The target was a TLDc domain-containing protein from Glomeraceae, possibly a single domain of it.

Target sequence: MTAKKNNIDSKIITTQHAELISKWIDRLKITDEIKTAYKFNLLLRGSRDGFTVEKFHEICDNKSHTITIIKVKNSNEILGGYNPIEWESNYYGNFGTTKDSFIFSFKNSGDIESYILSRVENEEFAIHNYRTNGPRFGDDLALISNYGFCENNHYENQIRETTNDFFVEEYEVFQVIR

Starting minibinder sequence: MSEAEALAEEQKEALKELYEELVAEGIDPDNISAIEELYEILKVLQKRIEEGWSLERAEAFFRRAFEFVAAQQ

This is the structural model for those sequences.
Amino acid sequence: MTAKKNNIDSKIITTQHAELISKWIDRLKITDEIKTAYKFNLLLRGSRDGFTVEKFHEICDNKSHTITIIKVKNSNEILGGYNPIEWESNYYGNFGTTKDSFIFSFKNSGDIESYILSRVENEEFAIHNYRTNGPRFGDDLALISNYGFCENNHYENQIRETTNDFFVEEYEVFQVIR
Amino acid sequence: MSEAEALAEEQKEALKELYEELVAEGIDPDNISAIEELYEILKVLQKRIEEGWSLERAEAFFRRAFEFVAAQQ
Repeated sequence: MTAKKNNIDSKIITTQHAELISKWIDRLKITDEIKTAYKFNLLLRGSRDGFTVEKFHEICDNKSHTITIIKVKNSNEILGGYNPIEWESNYYGNFGTTKDSFIFSFKNSGDIESYILSRVENEEFAIHNYRTNGPRFGDDLALISNYGFCENNHYENQIRETTNDFFVEEYEVFQVIR
Repeated sequence: MSEAEALAEEQKEALKELYEELVAEGIDPDNISAIEELYEILKVLQKRIEEGWSLERAEAFFRRAFEFVAAQQ
């Protein structure tokens, strides 16, 4: 086997989850072997660095190829997103265009058939950069401090069974390096 | 005044009123970041009320968000 192990310093996801995310970034099938391992460098962890929007931008602005991982409070849900372009702070907000961002759910951890991948459809609205929001993927997945929402607008699939807003138990941001 | 400029002025007035209320409730008057975060959450919750959330539900959710943000200052 020539596959390399994807290491991740996460309190939320496993190395198996990191491997799957790596396959999604490279547009591989689940059954394909990874030829190149990504390194997942921890940038931010809410319980370590704080949950404020200000802290997210202080740490993550100008960083590209990031993975956001969210543990939903009082739920088994793990949500996340991949942003291949740079995060920014903008008073009025701006849109980042990419064909390669996606959001996802590890709804039942350990049950790969329950996982949901949702790639961006309206690529011009893939990423929203607002100085008053944390990470935001279109109008589909966003955090504001410890509060989040998830809907289906610019990404291809609904990743939750509900449109109820949620509180965050923990979130992490990693930079993905090849 | 353009429509975009009129909307920005309306948002400034709403933020000013919220600022005064939040400071009265114990948010540090210098913590503009916290006030702006709570304002964004309130705007989302107002949309949820239009979509069918009860006022009681929205108020309870906002109270928990307020407590979290206040605890971090």

All structures, and the effect of every mutation on the interface, were inferred from computational predictions rather than measured.

The first trial put isoleucine in place of Val69, in the binder's third helix. Predicted binding was much stronger, and the mutation was kept. Valine had only grazed the target's loop residue Ser145, whereas isoleucine packed against it. The extra carbon probably closed a small gap while preserving the branched, nonpolar character of the side chain.

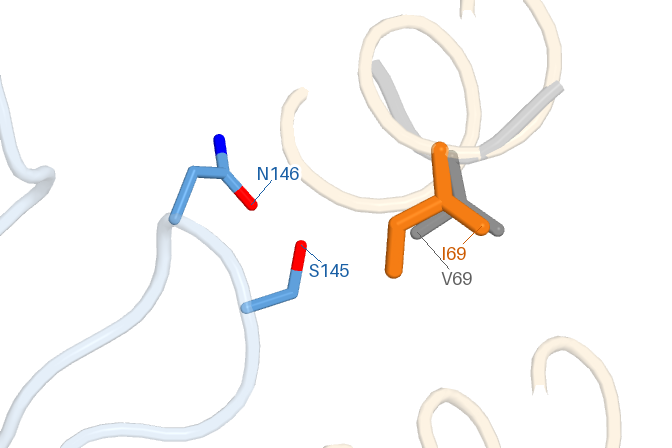
Isoleucine (orange) in place of Val69 (gray), with target Ser145 and Asn146 in blue. The close-ups each come from a single predicted structure, whose polar contacts are dashed; a bond that most other predictions lack is treated as absent in the text.

Phenylalanine in place of Glu40, in the binder's second helix, scored far below the best design so far. The glutamate had lain against target Thr132 and Ile144, and the variant could not be placed reliably on the target. A rigid aromatic ring may have been a poor substitute for a flexible acid at this partly polar site.

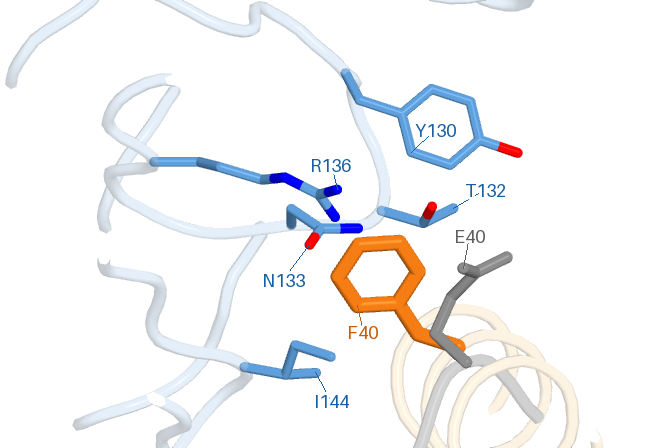
Phenylalanine in place of Glu40, overlaid on the earlier pose near target Tyr130, Thr132, Asn133 and Ile144.

The next trial combined lysine in place of Ile41, in the second helix, with asparagine in place of Trp53, in the following loop. The modelled interaction became much weaker, with no dependable binding arrangement. Ile41 had packed against target Ile144 and Tyr147, and Trp53 against target Asp165. Either a charge on that hydrophobic patch or the loss of the large ring could have been responsible.

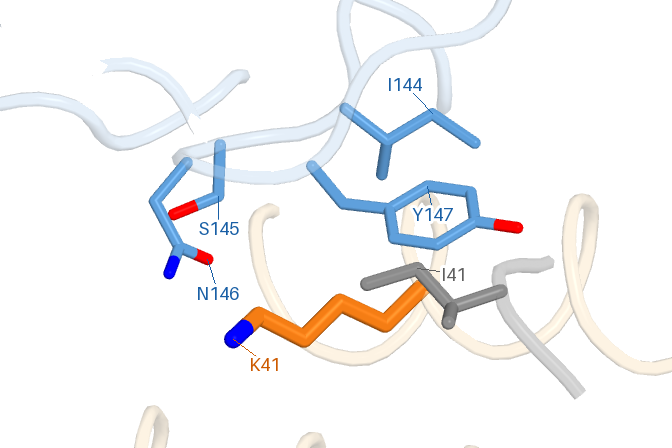
Lysine in place of Ile41, overlaid on the earlier pose near target Ile144 and Tyr147.

With leucine in place of Phe68, in the third helix, computed binding went down sharply. The phenylalanine had rested on target Phe51 and Asn146, and without it the binder's position was uncertain. Leucine is also hydrophobic, so the result suggested a need for the reach or flat face of an aromatic ring.

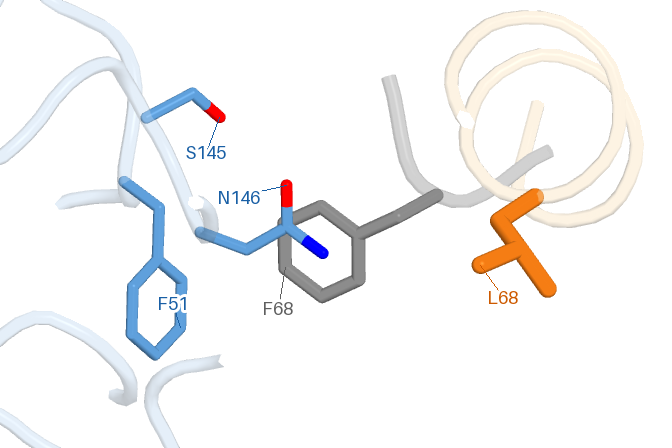
Leucine in place of Phe68, superimposed on the earlier pose beside target Phe51 and Asn146.

Phenylalanine in place of Ile41 was computed to be highly unfavorable. Isoleucine had fitted against target Ile144 and Tyr147, but the variant gave no trustworthy complex. Since the position stayed nonpolar, shape appeared to matter here, and the ring may have been too bulky for the space.

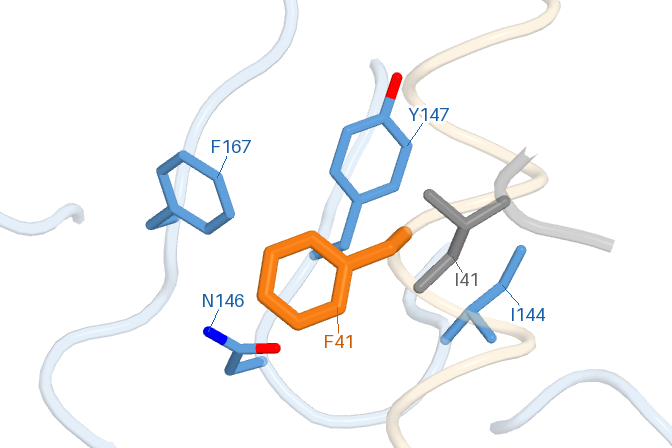
Phenylalanine in place of Ile41, overlaid on the earlier pose near target Ile144, Tyr147 and Phe167.

Asparagine in place of both Arg48, in the second helix, and Gln72, in the third, made predicted binding much weaker. Arg48 had formed salt bridges with target Glu151 and Asp165, while Gln72 had only brushed target Gly50, Phe51, Thr52 and Ser145. The new contacts could not be assigned. Losing the salt bridges seemed the likelier cause, as asparagine is short and neutral, but neither mutation was tried alone.

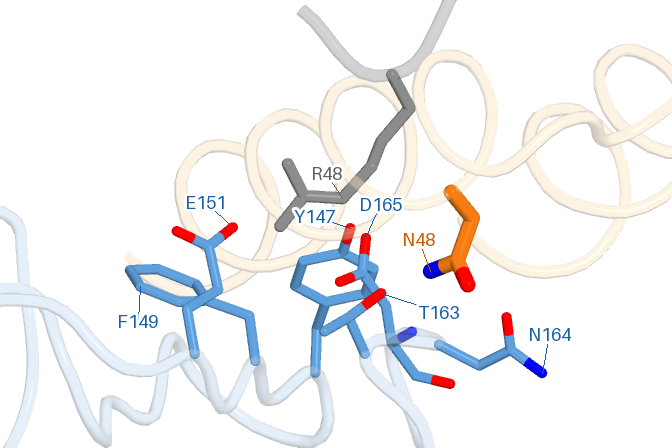
Asparagine in place of Arg48, laid over the earlier pose near target Glu151, Asn164 and Asp165.

Asparagine in place of Glu40 scored far below the best design so far. The packing against target Thr132 and Ile144 gave way to an unresolved interface. Because a small polar residue had now fared poorly alongside a large aromatic one, the position seemed to depend on glutamate's length, its charge or both.

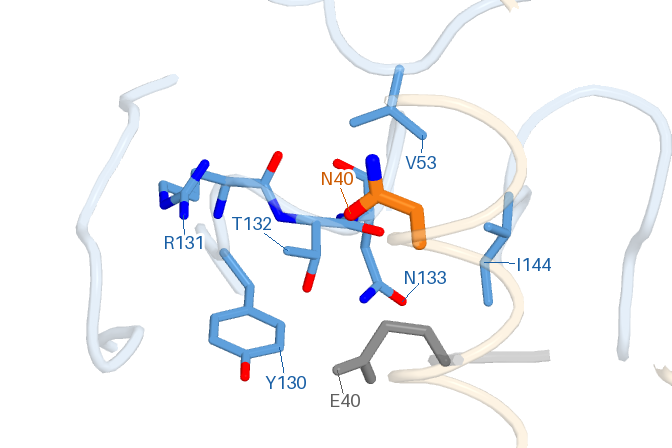
Asparagine in place of Glu40, overlaid on the earlier pose near target Thr132, Asn133 and Ile144.

Computed binding fell steeply with glycine in place of Glu37, in the second helix. This glutamate had hydrogen-bonded to the backbone of target Val53 and packed against target Thr52, Val53 and Ile144. The variant had no well-defined placement. Glycine offers no side chain for those contacts, and its flexibility may also have loosened the helix.

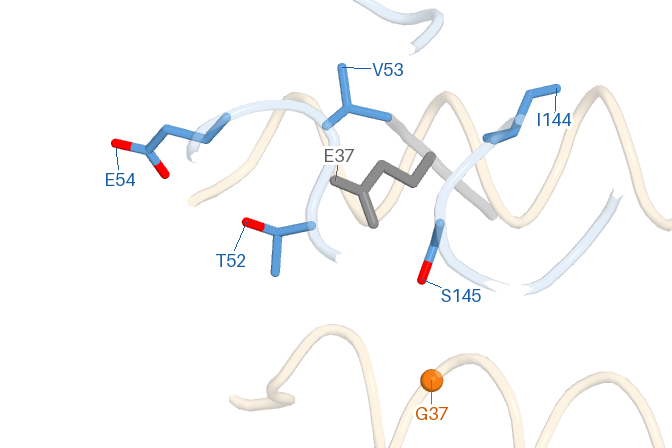
Glycine in place of Glu37, superimposed on the earlier pose beside target Thr52, Val53 and Ile144.

Isoleucine in place of Leu45, also in the second helix, greatly weakened the modelled interaction. Leucine had leaned on target Tyr147, and the variant's contacts were too uncertain to explain so large an effect. The two residues are the same size, so moving the branch point nearer the backbone may have disturbed the fit or the helix itself.

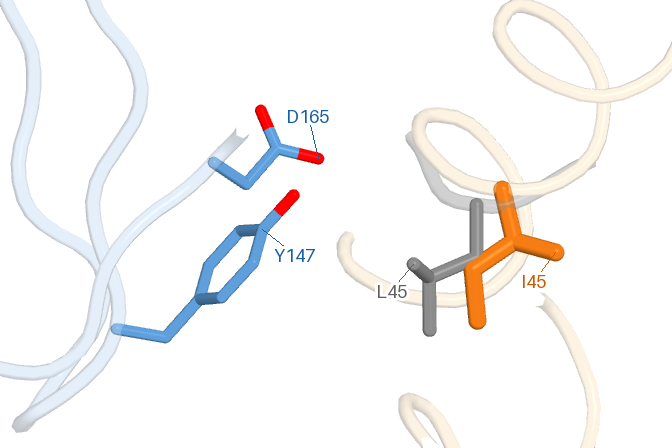
Isoleucine in place of Leu45, with target Tyr147 and Asp165.

Arginine in place of Glu40 was computed to be strongly unfavorable. No reliable arrangement replaced the glutamate's contacts with target Thr132 and Ile144. Arginine is long and flexible, so reach alone was apparently insufficient, and its positive charge may have been unwelcome near target Arg131. All three replacements were consistent with a preference for an acid of glutamate's size.

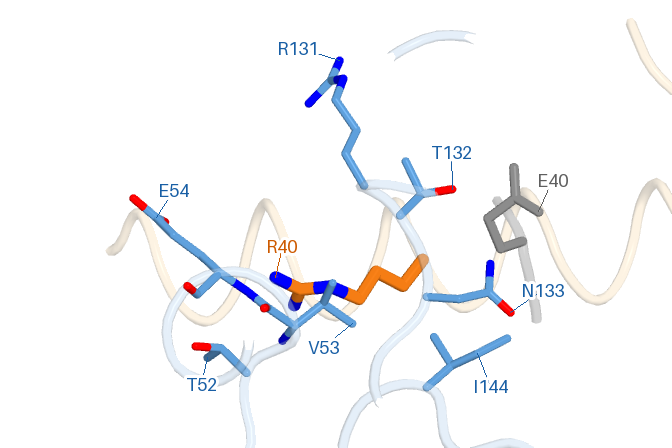
Arginine in place of Glu40, overlaid on the earlier pose near target Arg131, Thr132 and Ile144.

Aspartate in place of Glu37 was then paired with methionine in place of Arg64, in the third helix. Predicted binding was far weaker, and the binder's orientation was unclear. The shorter acid may have failed to reach the backbone of target Val53, while methionine changed the side chain that had lain on target Phe167. Their effects could not be separated.

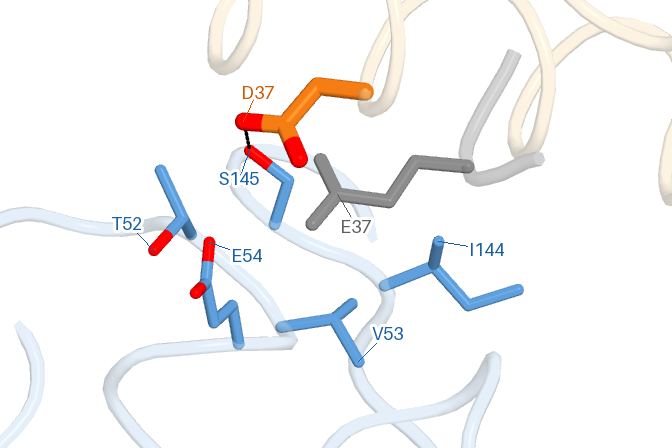
Aspartate in place of Glu37, with target Thr52, Val53 and Ile144.

With glutamate in place of Arg64, computed binding went up, and the mutation was carried forward with Ile69. Glutamate kept the packing against target Phe167 and added a salt bridge to target Lys73. Reversing the charge beside that lysine plausibly explained the gain. Elsewhere, binder Ser33 gained a hydrogen bond to target Glu54, and binder Glu40 gained one to target Asn133 along with packing against target Tyr130. Binder Val44 lost its contact with target Tyr147.

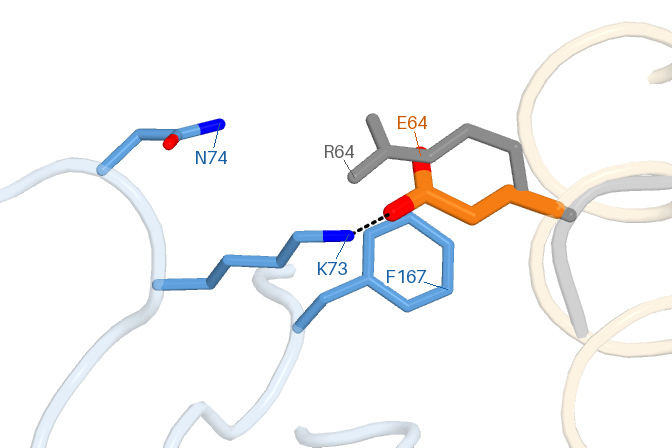
Glutamate in place of Arg64, with target Lys73, Asn74 and Phe167.

Glutamate in place of both Ala24, in the first helix, and Ile32, in the second, scored above the best design so far, and both mutations were kept. Neither position touched the target consistently, before or after. Binder Val44 regained its packing against target Tyr147 and binder Arg48 settled against target Asn164, while hydrogen bonds from binder Ser33 to target Glu54 and from binder Arg57 to target Asn164 disappeared. These shifts did not clearly explain the gain, which may have been indirect and could not be credited to either mutation.

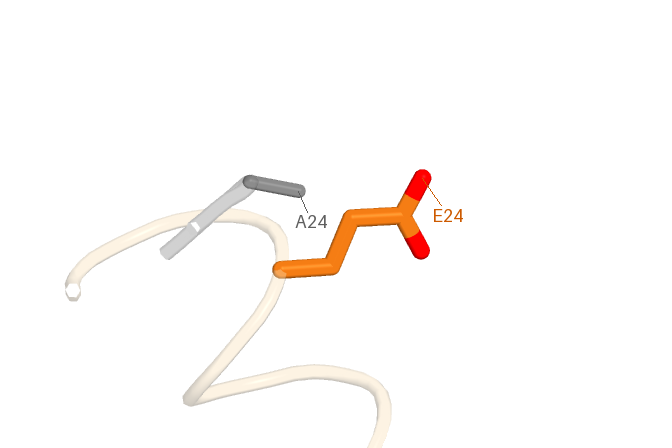
Glutamate in place of Ala24, with no target residue near enough to be drawn.

Threonine in place of Ala65, in the third helix, left predicted binding about the same and was not adopted. Alanine had made only glancing contact with target Asn146, Tyr147 and Phe167. Threonine hydrogen-bonded to that asparagine and packed against the tyrosine, but binder Val44 and Arg48 lost their packing with target Tyr147 and Asn164, respectively. The gains and losses may have cancelled out.

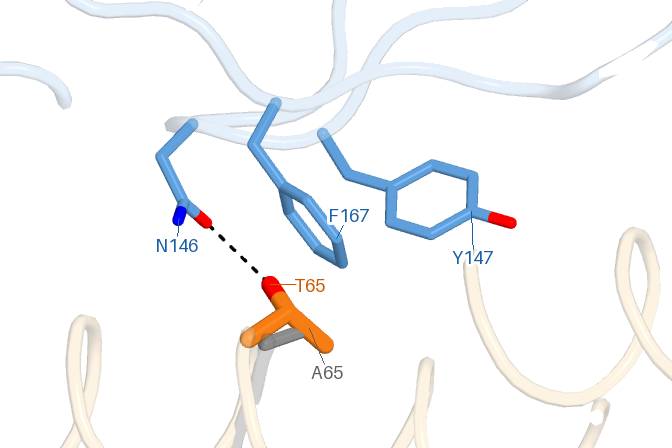
Threonine in place of Ala65, with target Asn146, Tyr147 and Phe167.

Glutamine in place of Glu36, in the second helix, together with lysine in place of Ala65, made the modelled interaction much weaker. Glu36 had formed a salt bridge with target Arg131 and packed against target Thr132, and the variant lacked a credible docked position. Neutralizing the acid would remove that bridge, and lysine might crowd a site that had accommodated alanine and threonine. Either could have accounted for the loss.

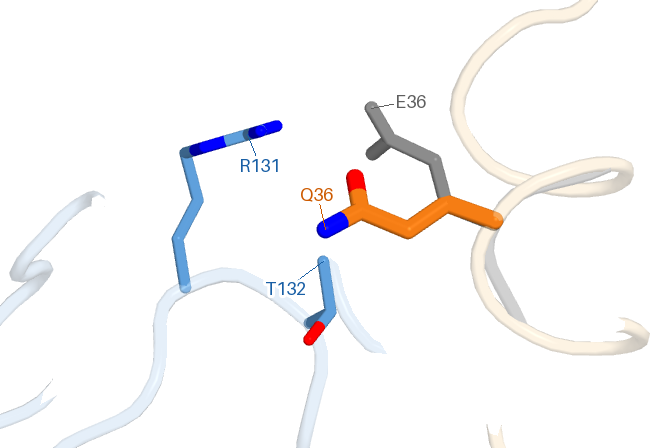
Glutamine in place of Glu36, laid over the earlier pose beside target Arg131 and Thr132.

Leucine in place of Ile41 and arginine in place of Val44, both in the second helix, together scored far below the best design so far. Leucine retained the contact with target Tyr147 but not Ile144. Valine had packed against target Tyr147 and Phe149, whereas arginine lay on target Phe149 and Asp165 and formed a salt bridge with target Glu151. Binder Glu36 and Glu40 gained hydrogen bonds to target Tyr130, and binder Glu37 gained one to target Ser145. However, Glu37 lost both its backbone hydrogen bond and its packing with target Val53, and Glu40 came away from target Thr132. The new polar contacts apparently did not compensate for the original fit, although neither mutation could be singled out.

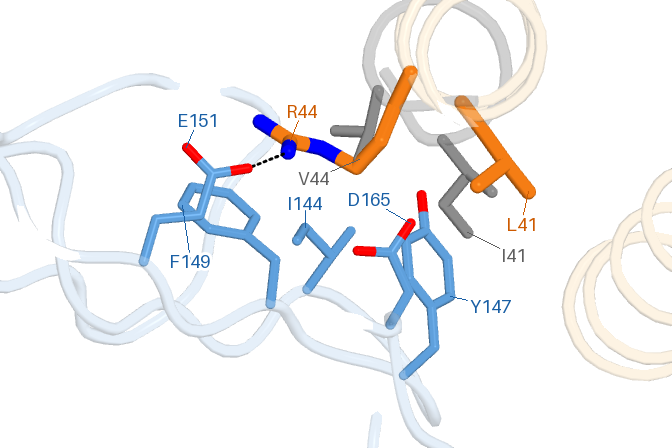
Arginine in place of Val44 and leucine in place of Ile41, with target Ile144, Tyr147, Phe149, Glu151 and Asp165.

Methionine in place of Glu37 was computed to be unfavorable. It preserved the packing against target Val53 and Ile144 but lost the hydrogen bond to the Val53 backbone. The penalty was smaller than glycine's had been in an earlier design, suggesting that both the carbon chain and the carboxylate of glutamate contributed.

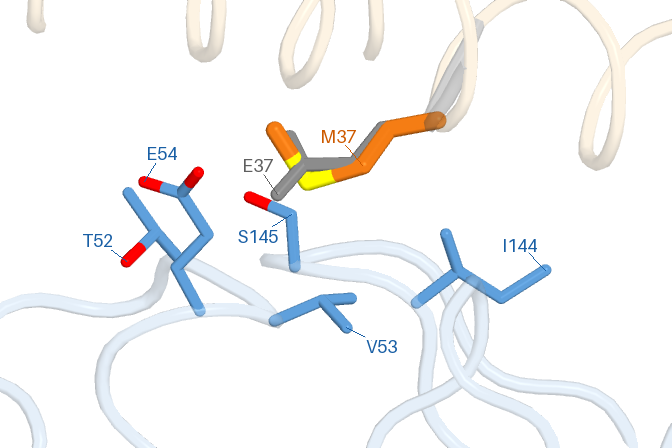
Methionine in place of Glu37, with target Thr52, Val53 and Ile144.

With isoleucine in place of Val44, computed binding was essentially unchanged, and valine was retained. Both residues packed against target Tyr147 and Phe149. Binder Arg57 recovered its hydrogen bond to target Asn164, while binder Glu40 and Arg48 lost their packing with target Ile144 and Asn164, respectively. The site seemed to tolerate an extra carbon without benefiting from it.

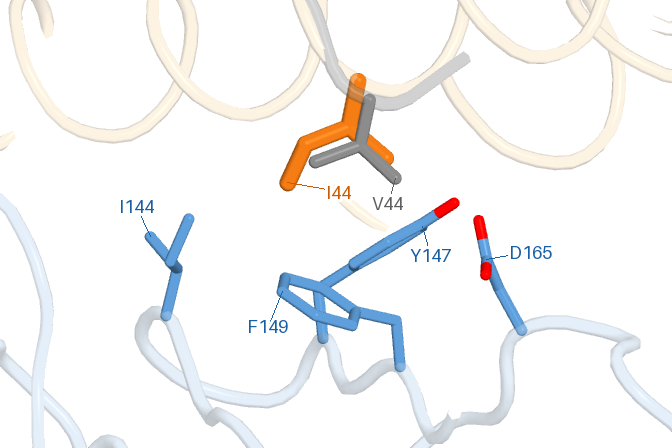
Isoleucine in place of Val44, with target Ile144, Tyr147, Phe149 and Asp165.

The best design overall carried glutamate in place of Ala24, Ile32 and Arg64, and isoleucine in place of Val69. Its predicted binding was much stronger than that of the starting design, and its interface was modelled with confidence.

Final sequence: MSEAEALAEEQKEALKELYEELVEEGIDPDNESAIEELYEILKVLQKRIEEGWSLERAEAFFREAFEFIAAQQ

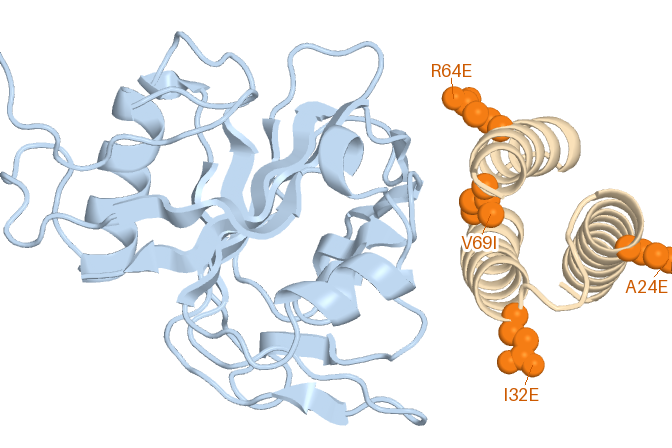
The whole final complex, with the target in pale blue, the binder in pale orange and the side chains that differ from the start as orange spheres.

Taken together, the predictions favored a closely fitted nonpolar surface on the binder's second and third helices. Binder Ile41, Val44 and Leu45 covered the patch formed by target Ile144, Tyr147 and Phe149, with isoleucine equally acceptable at position 44. An aromatic ring was preferred at binder position 68, against target Phe51, and isoleucine at 69, against target Ser145. Position 65 accepted small residues, either alanine or threonine. Binder Phe61 and Trp53 added packing around target Asp165, although neither was tested individually.

Around that surface, the predictions favored glutamate at binder position 37 for the backbone of target Val53, at 40 for hydrogen bonds to target Thr132 and Asn133, and at 64 for target Lys73. The final model also paired binder Glu36 with target Arg131, binder Lys47 with target Glu151, and binder Arg48 with target Glu151 and Asp165, though their separate contributions were not established. Binder Glu24 and Glu32, away from the contact surface, were favored as a pair. The changes to avoid, on these predictions, were replacing the glutamates at binder positions 37 and 40, adding aromatic bulk at 41, shifting the branch point at 45 and removing the ring at 68.